User: The target is the putative esterase sll0410 from Synechocystis sp.

Target sequence: MSDSPKPQLPPSPQGDHCLVHQQELEAVTEKWFEIMVRVQPHHTDYGGVVWHGTYLTWLETARVECLRSIGVDFADLVKLGCDLPVVSLALRYHRAIRLGQTAVIKVQMQEIQKVRLEWQNQIVCLETGEPCVTGKITLVAIDPAKGKIMRRLPPVVQEHLLKLRQ

Starting minibinder: GNRVWTFRPEAAGDLVIFIVIIDDDGDIEINIARLPLNARDAFEDDEGDPEELIELLLDIYSTFLDGLDDEPREEAREQMIAVLRQ

Modelled complex:
Amino acid sequence: MSDSPKPQLPPSPQGDHCLVHQQELEAVTEKWFEIMVRVQPHHTDYGGVVWHGTYLTWLETARVECLRSIGVDFADLVKLGCDLPVVSLALRYHRAIRLGQTAVIKVQMQEIQKVRLEWQNQIVCLETGEPCVTGKITLVAIDPAKGKIMRRLPPVVQEHLLKLRQ
Amino acid sequence: GNRVWTFRPEAAGDLVIFIVIIDDDGDIEINIARLPLNARDAFEDDEGDPEELIELLLDIYSTFLDGLDDEPREEAREQMIAVLRQ
Repeated sequence: MSDSPKPQLPPSPQGDHCLVHQQELEAVTEKWFEIMVRVQPHHTDYGGVVWHGTYLTWLETARVECLRSIGVDFADLVKLGCDLPVVSLALRYHRAIRLGQTAVIKVQMQEIQKVRLEWQNQIVCLETGEPCVTGKITLVAIDPAKGKIMRRLPPVVQEHLLKLRQ
Repeated sequence: GNRVWTFRPEAAGDLVIFIVIIDDDGDIEINIARLPLNARDAFEDDEGDPEELIELLLDIYSTFLDGLDDEPREEAREQMIAVLRQ
């Protein structure tokens, strides 16, 4: 009766598992963490266009999954002695993504600057290859108990984050 | 094309600054910062003189300013300093 097939996960933004292209070699030298999202109705406003706030939730998901891949679980940060809230962002919206299209969300953490973590971000429409959102998001280390900016990252957090720079 | 908007949430201890820029190509840039109400209380300890703490905060928030043209950027920077010096 209500048996709707679930949509398939979109393919990797790097294409197939086959390689040996100039583009793949360049990708290996510049590492981005990527996820894909097929645009659903709840992501959109009138006319099936992704609304600006949706992009922020996708970028957050990508950042969370990126950190999880190296052993930093946002849900457990308090146990590690810090919180990493977003304190500023600067995002540029170039083109719309529409219902049924696939967003490729790319995030890359930059070199750690004491307690400041800057992330570069790109969202590309898979079907057109065109960039849709670009920009930077800055997180800062906050003492969870006091809610104030820490002077340094806890050593365990810093050690894990350095894995993203290798 | 730059617009600088500021407001203070009624219940929060932070100031949220929101800027929307529409450039000549029709692209929309959105810059948001959540700024402490003053530099003295922003950090977990009492170390550093006020001007040193303000400069450290401006470095932390530098992303917010990067996309602005010179005049709006200086205006936003001056407003941030005025808040942080309170």

Advisor: All structures and binding changes here are computed predictions, not laboratory measurements.

User: Would I regret ordering the binder with glutamate 29 to tyrosine, aspartate 41 to glutamine, phenylalanine 43 to glutamine and aspartate 59 to glutamate?

Advisor: Binder Glu29 and Asp41 only graze the target, Phe43 rests against target Ile149 and Arg151, and Asp59's backbone hydrogen-bonds to target Arg116. You probably would: predicted binding gets far worse. No reliable pose emerges, so the cause is unclear.

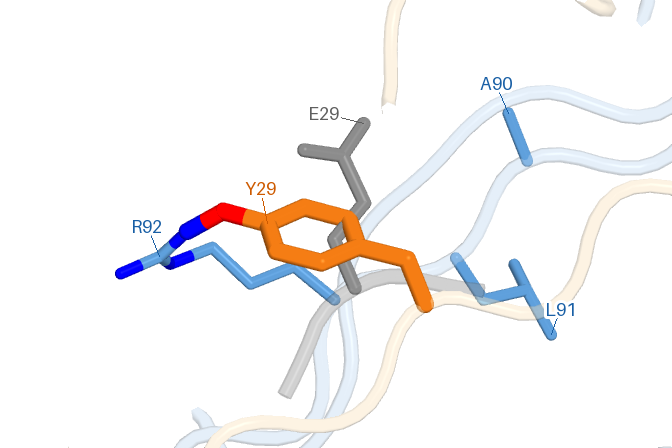
Glutamate 29 to tyrosine, old side chain gray and new orange, with target Ala90, Leu91 and Arg92 in blue. These views use one predicted model apiece and draw its polar contacts as dashes; the text counts only contacts that most of the models share.

User: Does asparagine 31 to histidine weaken the modelled interaction?

Advisor: Binder Asn31 lies against target Ala90. No, the predicted interaction is essentially unaffected. Histidine keeps that contact, which may be why, and the starting design stays.

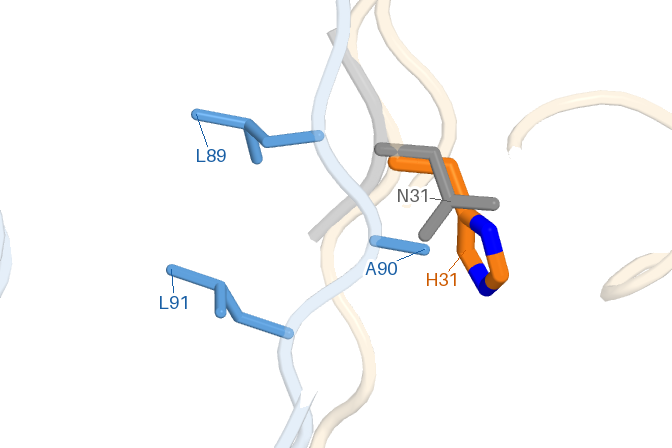
Asparagine 31 to histidine, with target Leu89, Ala90 and Leu91.

User: Do glutamate 44 to leucine, aspartate 45 to tyrosine, leucine 56 to aspartate and tyrosine 61 to tryptophan compromise recognition?

Advisor: Binder Glu44 hydrogen-bonds to target Lys146, Ile149 and Arg151. Asp45 forms a salt bridge with that arginine, Leu56 brushes it, and Tyr61 covers target Val87 and Ser88. Yes, predicted recognition is severely compromised, with no dependable pose. Removing two acids beside the arginine may contribute.

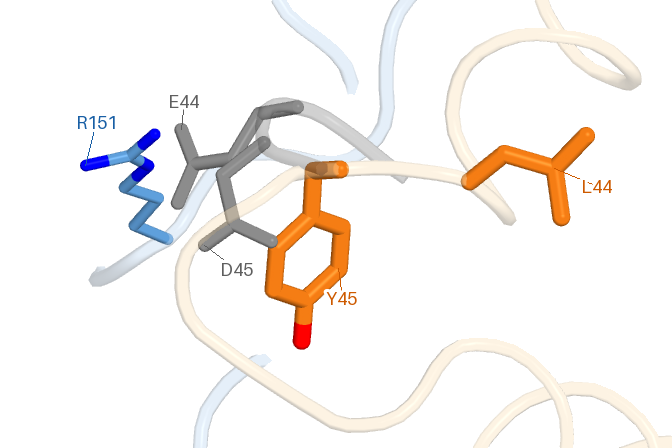
Glutamate 44 to leucine and aspartate 45 to tyrosine near target Arg151, with the old binder overlaid on the new pose.

User: With arginine 8 to glutamate, aspartate 23 to glutamate, tyrosine 61 to asparagine and arginine 73 to glutamine, is predicted binding less or more avid?

Advisor: Neither binder arginine has a steady contact, Asp23 pairs with target Arg92, and Tyr61 covers target Val87 and Ser88. Predicted binding is about equally avid, so nothing is kept. Asn61 loses most of that packing, while binder Asp24 takes over the salt bridge, perhaps compensating.

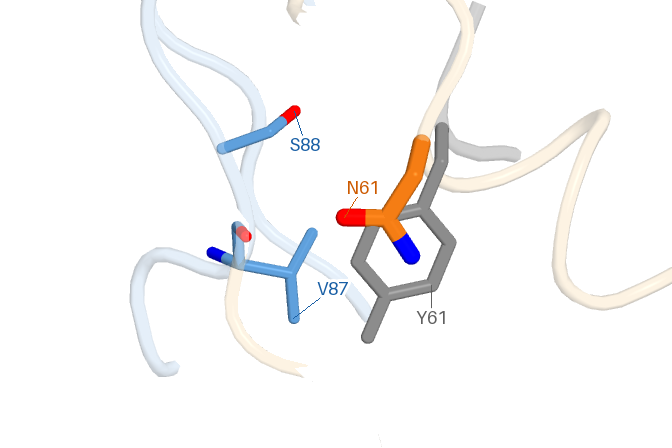
Tyrosine 61 to asparagine, with target Val87 and Ser88.

User: What happens with proline 9 to glutamine, isoleucine 28 to valine, tyrosine 61 to asparagine and glycine 67 to proline?

Advisor: Binder Pro9 and Gly67 lack steady contacts, Ile28 pairs backbones with target Tyr93, and Tyr61 sits as before. Predicted binding gets much weaker. Val28 keeps the pairing, Asn61 loosens, and Pro67 meets target Ala90. Proline may distort the binder's first helix, though this trial doesn't isolate it.

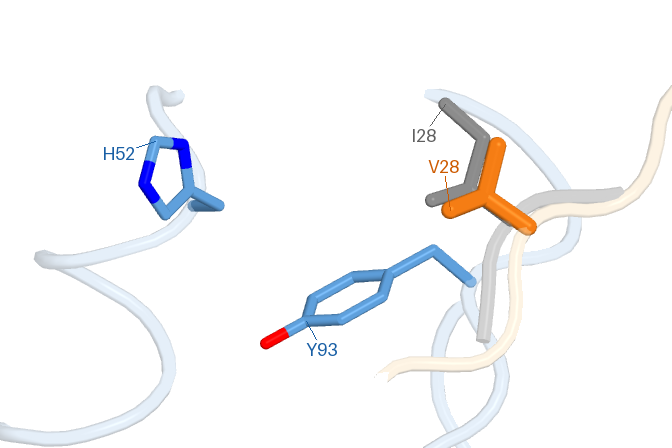
Isoleucine 28 to valine, with target His52 and Tyr93.

User: Would I regret ordering glycine 67 to serine?

Advisor: Binder Gly67 has no steady target partner. No, predicted binding improves, making this the running best. Serine only grazes target Ala90, so the gain may come from steadying the helix, where glycine is unusually flexible.

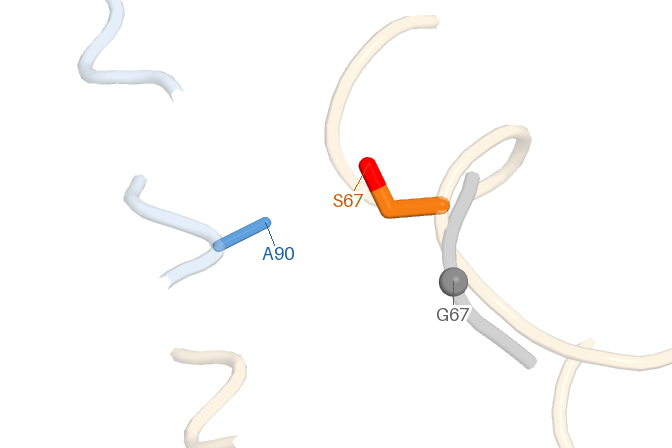
Glycine 67 to serine, with target Ala90.

User: Do glutamate 29 to aspartate, asparagine 31 to arginine, glutamate 52 to aspartate and threonine 63 to isoleucine weaken the predicted interaction?

Advisor: Binder Glu29 now pairs with target Arg92, Asn31 touches target Ala90, Glu52 has no steady partner, and Thr63 hydrogen-bonds to target Arg116 and Glu118. Yes, the modelled interaction weakens greatly. Asp29 and Arg31 keep their contacts, but Ile63 lacks the hydroxyl for those hydrogen bonds, making it one plausible cause.

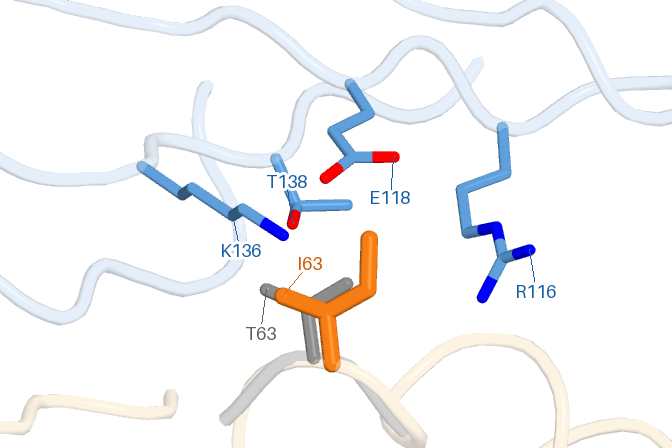
Threonine 63 to isoleucine, with target Arg116, Glu118, Lys136 and Thr138.

User: Do alanine 42 to methionine, tyrosine 61 to phenylalanine, serine 67 to glutamate and glutamine 79 to glutamate compromise recognition?

Advisor: Binder Ala42 pairs backbones with target Ile149, Tyr61 touches target Val87, Ser67 brushes target Ala90, and Gln79 lacks steady contacts. Yes, predicted recognition suffers badly. The pose shifts, with Phe61 on target Val87 and Ser88 and Glu67 bridging to target Arg92. Extra bulk at 42 or 67 might displace the binder.

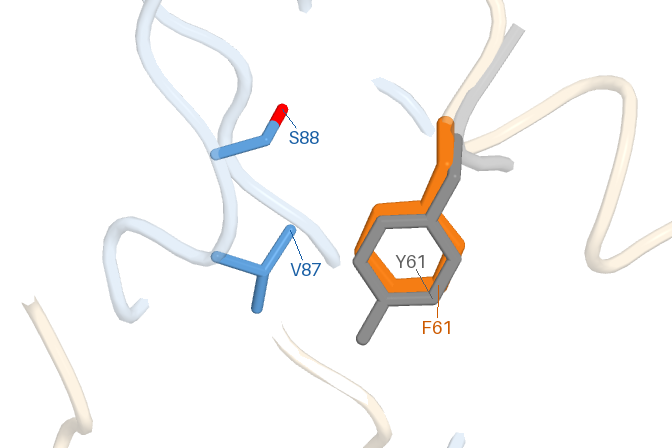
Tyrosine 61 to phenylalanine, with target Val87 and Ser88.

User: With proline 9 to arginine, aspartate 23 to glutamate, asparagine 31 to histidine and leucine 53 to asparagine, is the variant predicted to bind less or more avidly than the running best?

Advisor: Binder Pro9 and Asp23 currently lack steady contacts, Asn31 touches target Ala90, and Leu53 grazes target Arg151. The variant is predicted to bind slightly more avidly, so all four carry forward. Glu23 forms a salt bridge with target Arg92 and Asn53 hydrogen-bonds to target Arg151; either could help.

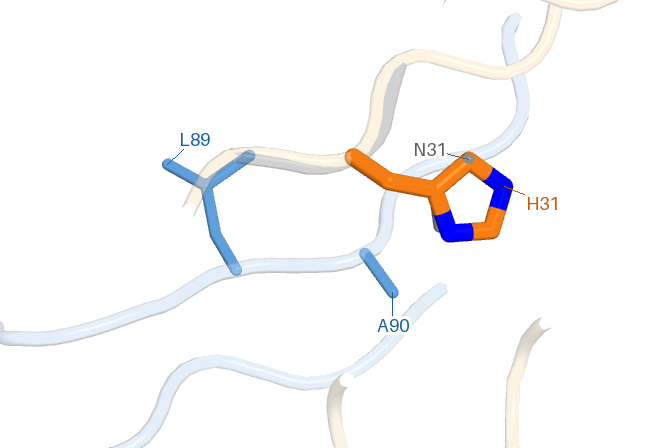
Asparagine 31 to histidine, with target Leu89 and Ala90.

User: What happens if we go with phenylalanine 18 to threonine?

Advisor: Binder Phe18, in the second strand, has no steady target contact. Predicted binding gets weaker. Contacts appear elsewhere with target Pro7, Gln8 and Leu9, but don't explain the decline.

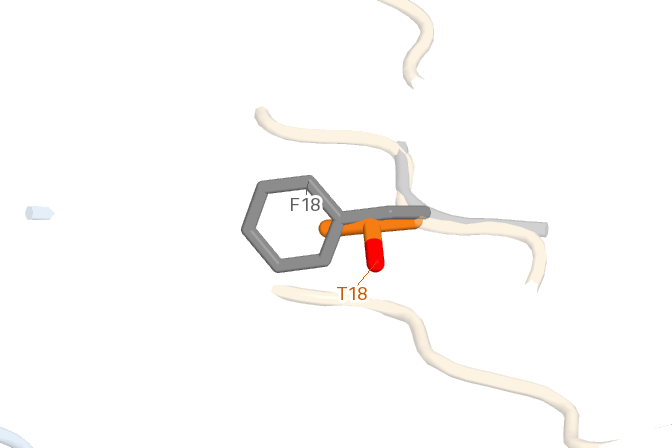
Phenylalanine 18 to threonine, with no target residue close enough to draw.

User: Is isoleucine 30 to leucine something I'd regret ordering?

Advisor: Binder Ile30 pairs backbones with target Leu91 and leans on target Tyr93. Not really; predicted binding is about unchanged, and isoleucine stays. Leucine keeps the pairing and leans on target Leu89 instead, apparently an even hydrophobic trade.

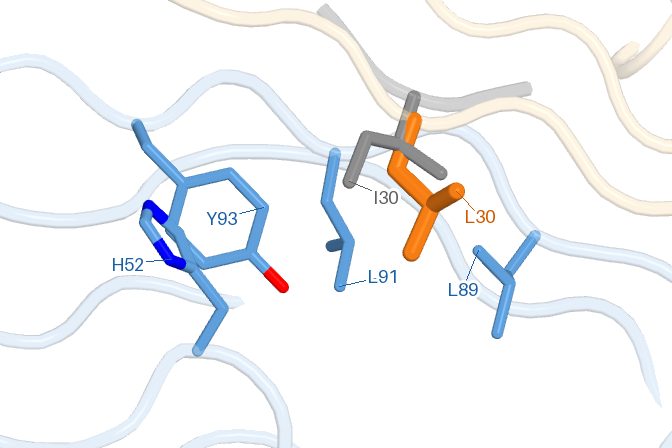
Isoleucine 30 to leucine, with target His52, Leu89, Leu91 and Tyr93.

User: Do aspartate 14 to asparagine, phenylalanine 18 to threonine, leucine 35 to valine and glutamine 79 to leucine weaken the modelled interaction?

Advisor: None of these binder residues steadily touches the target. No, the predicted interaction tightens slightly, and all four are kept. They still make no steady contacts, though binder Asp59 gains a salt bridge with target Arg116. Thr18's effect seems to depend on the accompanying replacements.

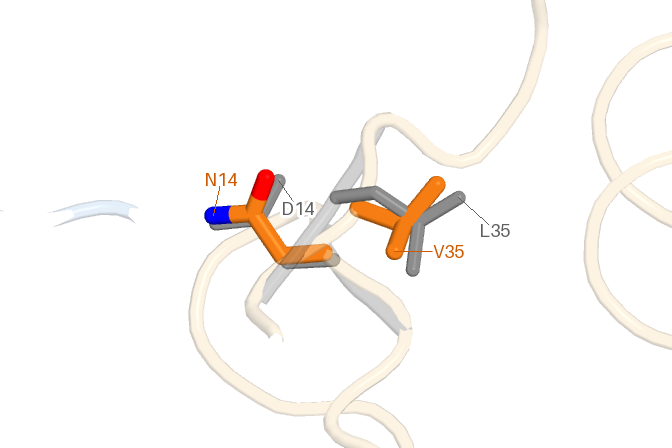
Aspartate 14 to asparagine and leucine 35 to valine, with no target residue close enough to draw.

User: Does aspartate 25 to tyrosine compromise recognition?

Advisor: Binder Asp25, in a loop, now forms a salt bridge with target Arg92. Yes, predicted recognition slips slightly. Uncharged tyrosine finds no steady partner, and binder Glu23 also loses that arginine, suggesting that negative charge helps here.

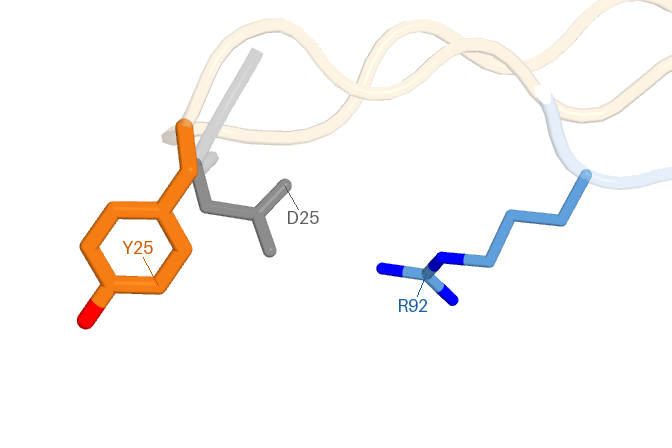
Aspartate 25 to tyrosine, with target Arg92.

User: Is the isoleucine 28 to leucine variant predicted to bind less or more avidly?

Advisor: Binder Ile28 pairs backbones with target Tyr93. The variant is expected to bind about equally avidly, so isoleucine stays. Leucine adds packing against target His52 and Tyr93, perhaps offset by hydrogen bonds lost at target Arg116.

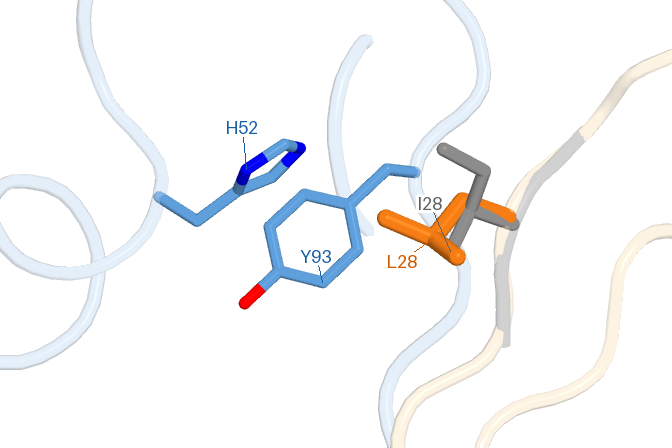
Isoleucine 28 to leucine, with target His52 and Tyr93.

User: Which design is best overall, and what does this target want?

Advisor: The best carries Arg9, Asn14, Thr18, Glu23, His31, Val35, Asn53, Ser67 and Leu79, and is predicted to bind far better than the start.

Final sequence: GNRVWTFRREAAGNLVITIVIIEDDGDIEIHIARVPLNARDAFEDDEGDPEENIELLLDIYSTFLDSLDDEPREEARELMIAVLRQ

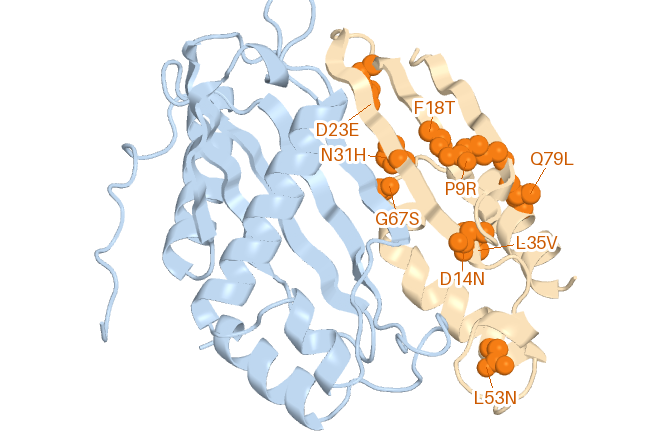
The final complex, target pale blue and binder pale orange, with changed side chains as orange spheres.

The predictions favor a binder strand whose backbone at 28, 30, 32 and 34 pairs with target Tyr93, Leu91, Leu89 and Val87, with aliphatic side chains at the first three. They favor acids at 23, 25, 27 and 29 around target Arg92, and binder Phe43, Asp45 and Asn53 around target Arg151. In the binder's first helix, the preferred design sets hydrophobic Ile60 against target Val140 and Ile149, offers Asp59 and hydroxyls at 62 and 63 to target Arg116, and has serine at 67.

They argue against tyrosine at 25 and threonine at 18 on its own. Proline or glutamate at 67, isoleucine at 63 and replacements at 43 to 45 also look risky, though each appears only alongside other changes.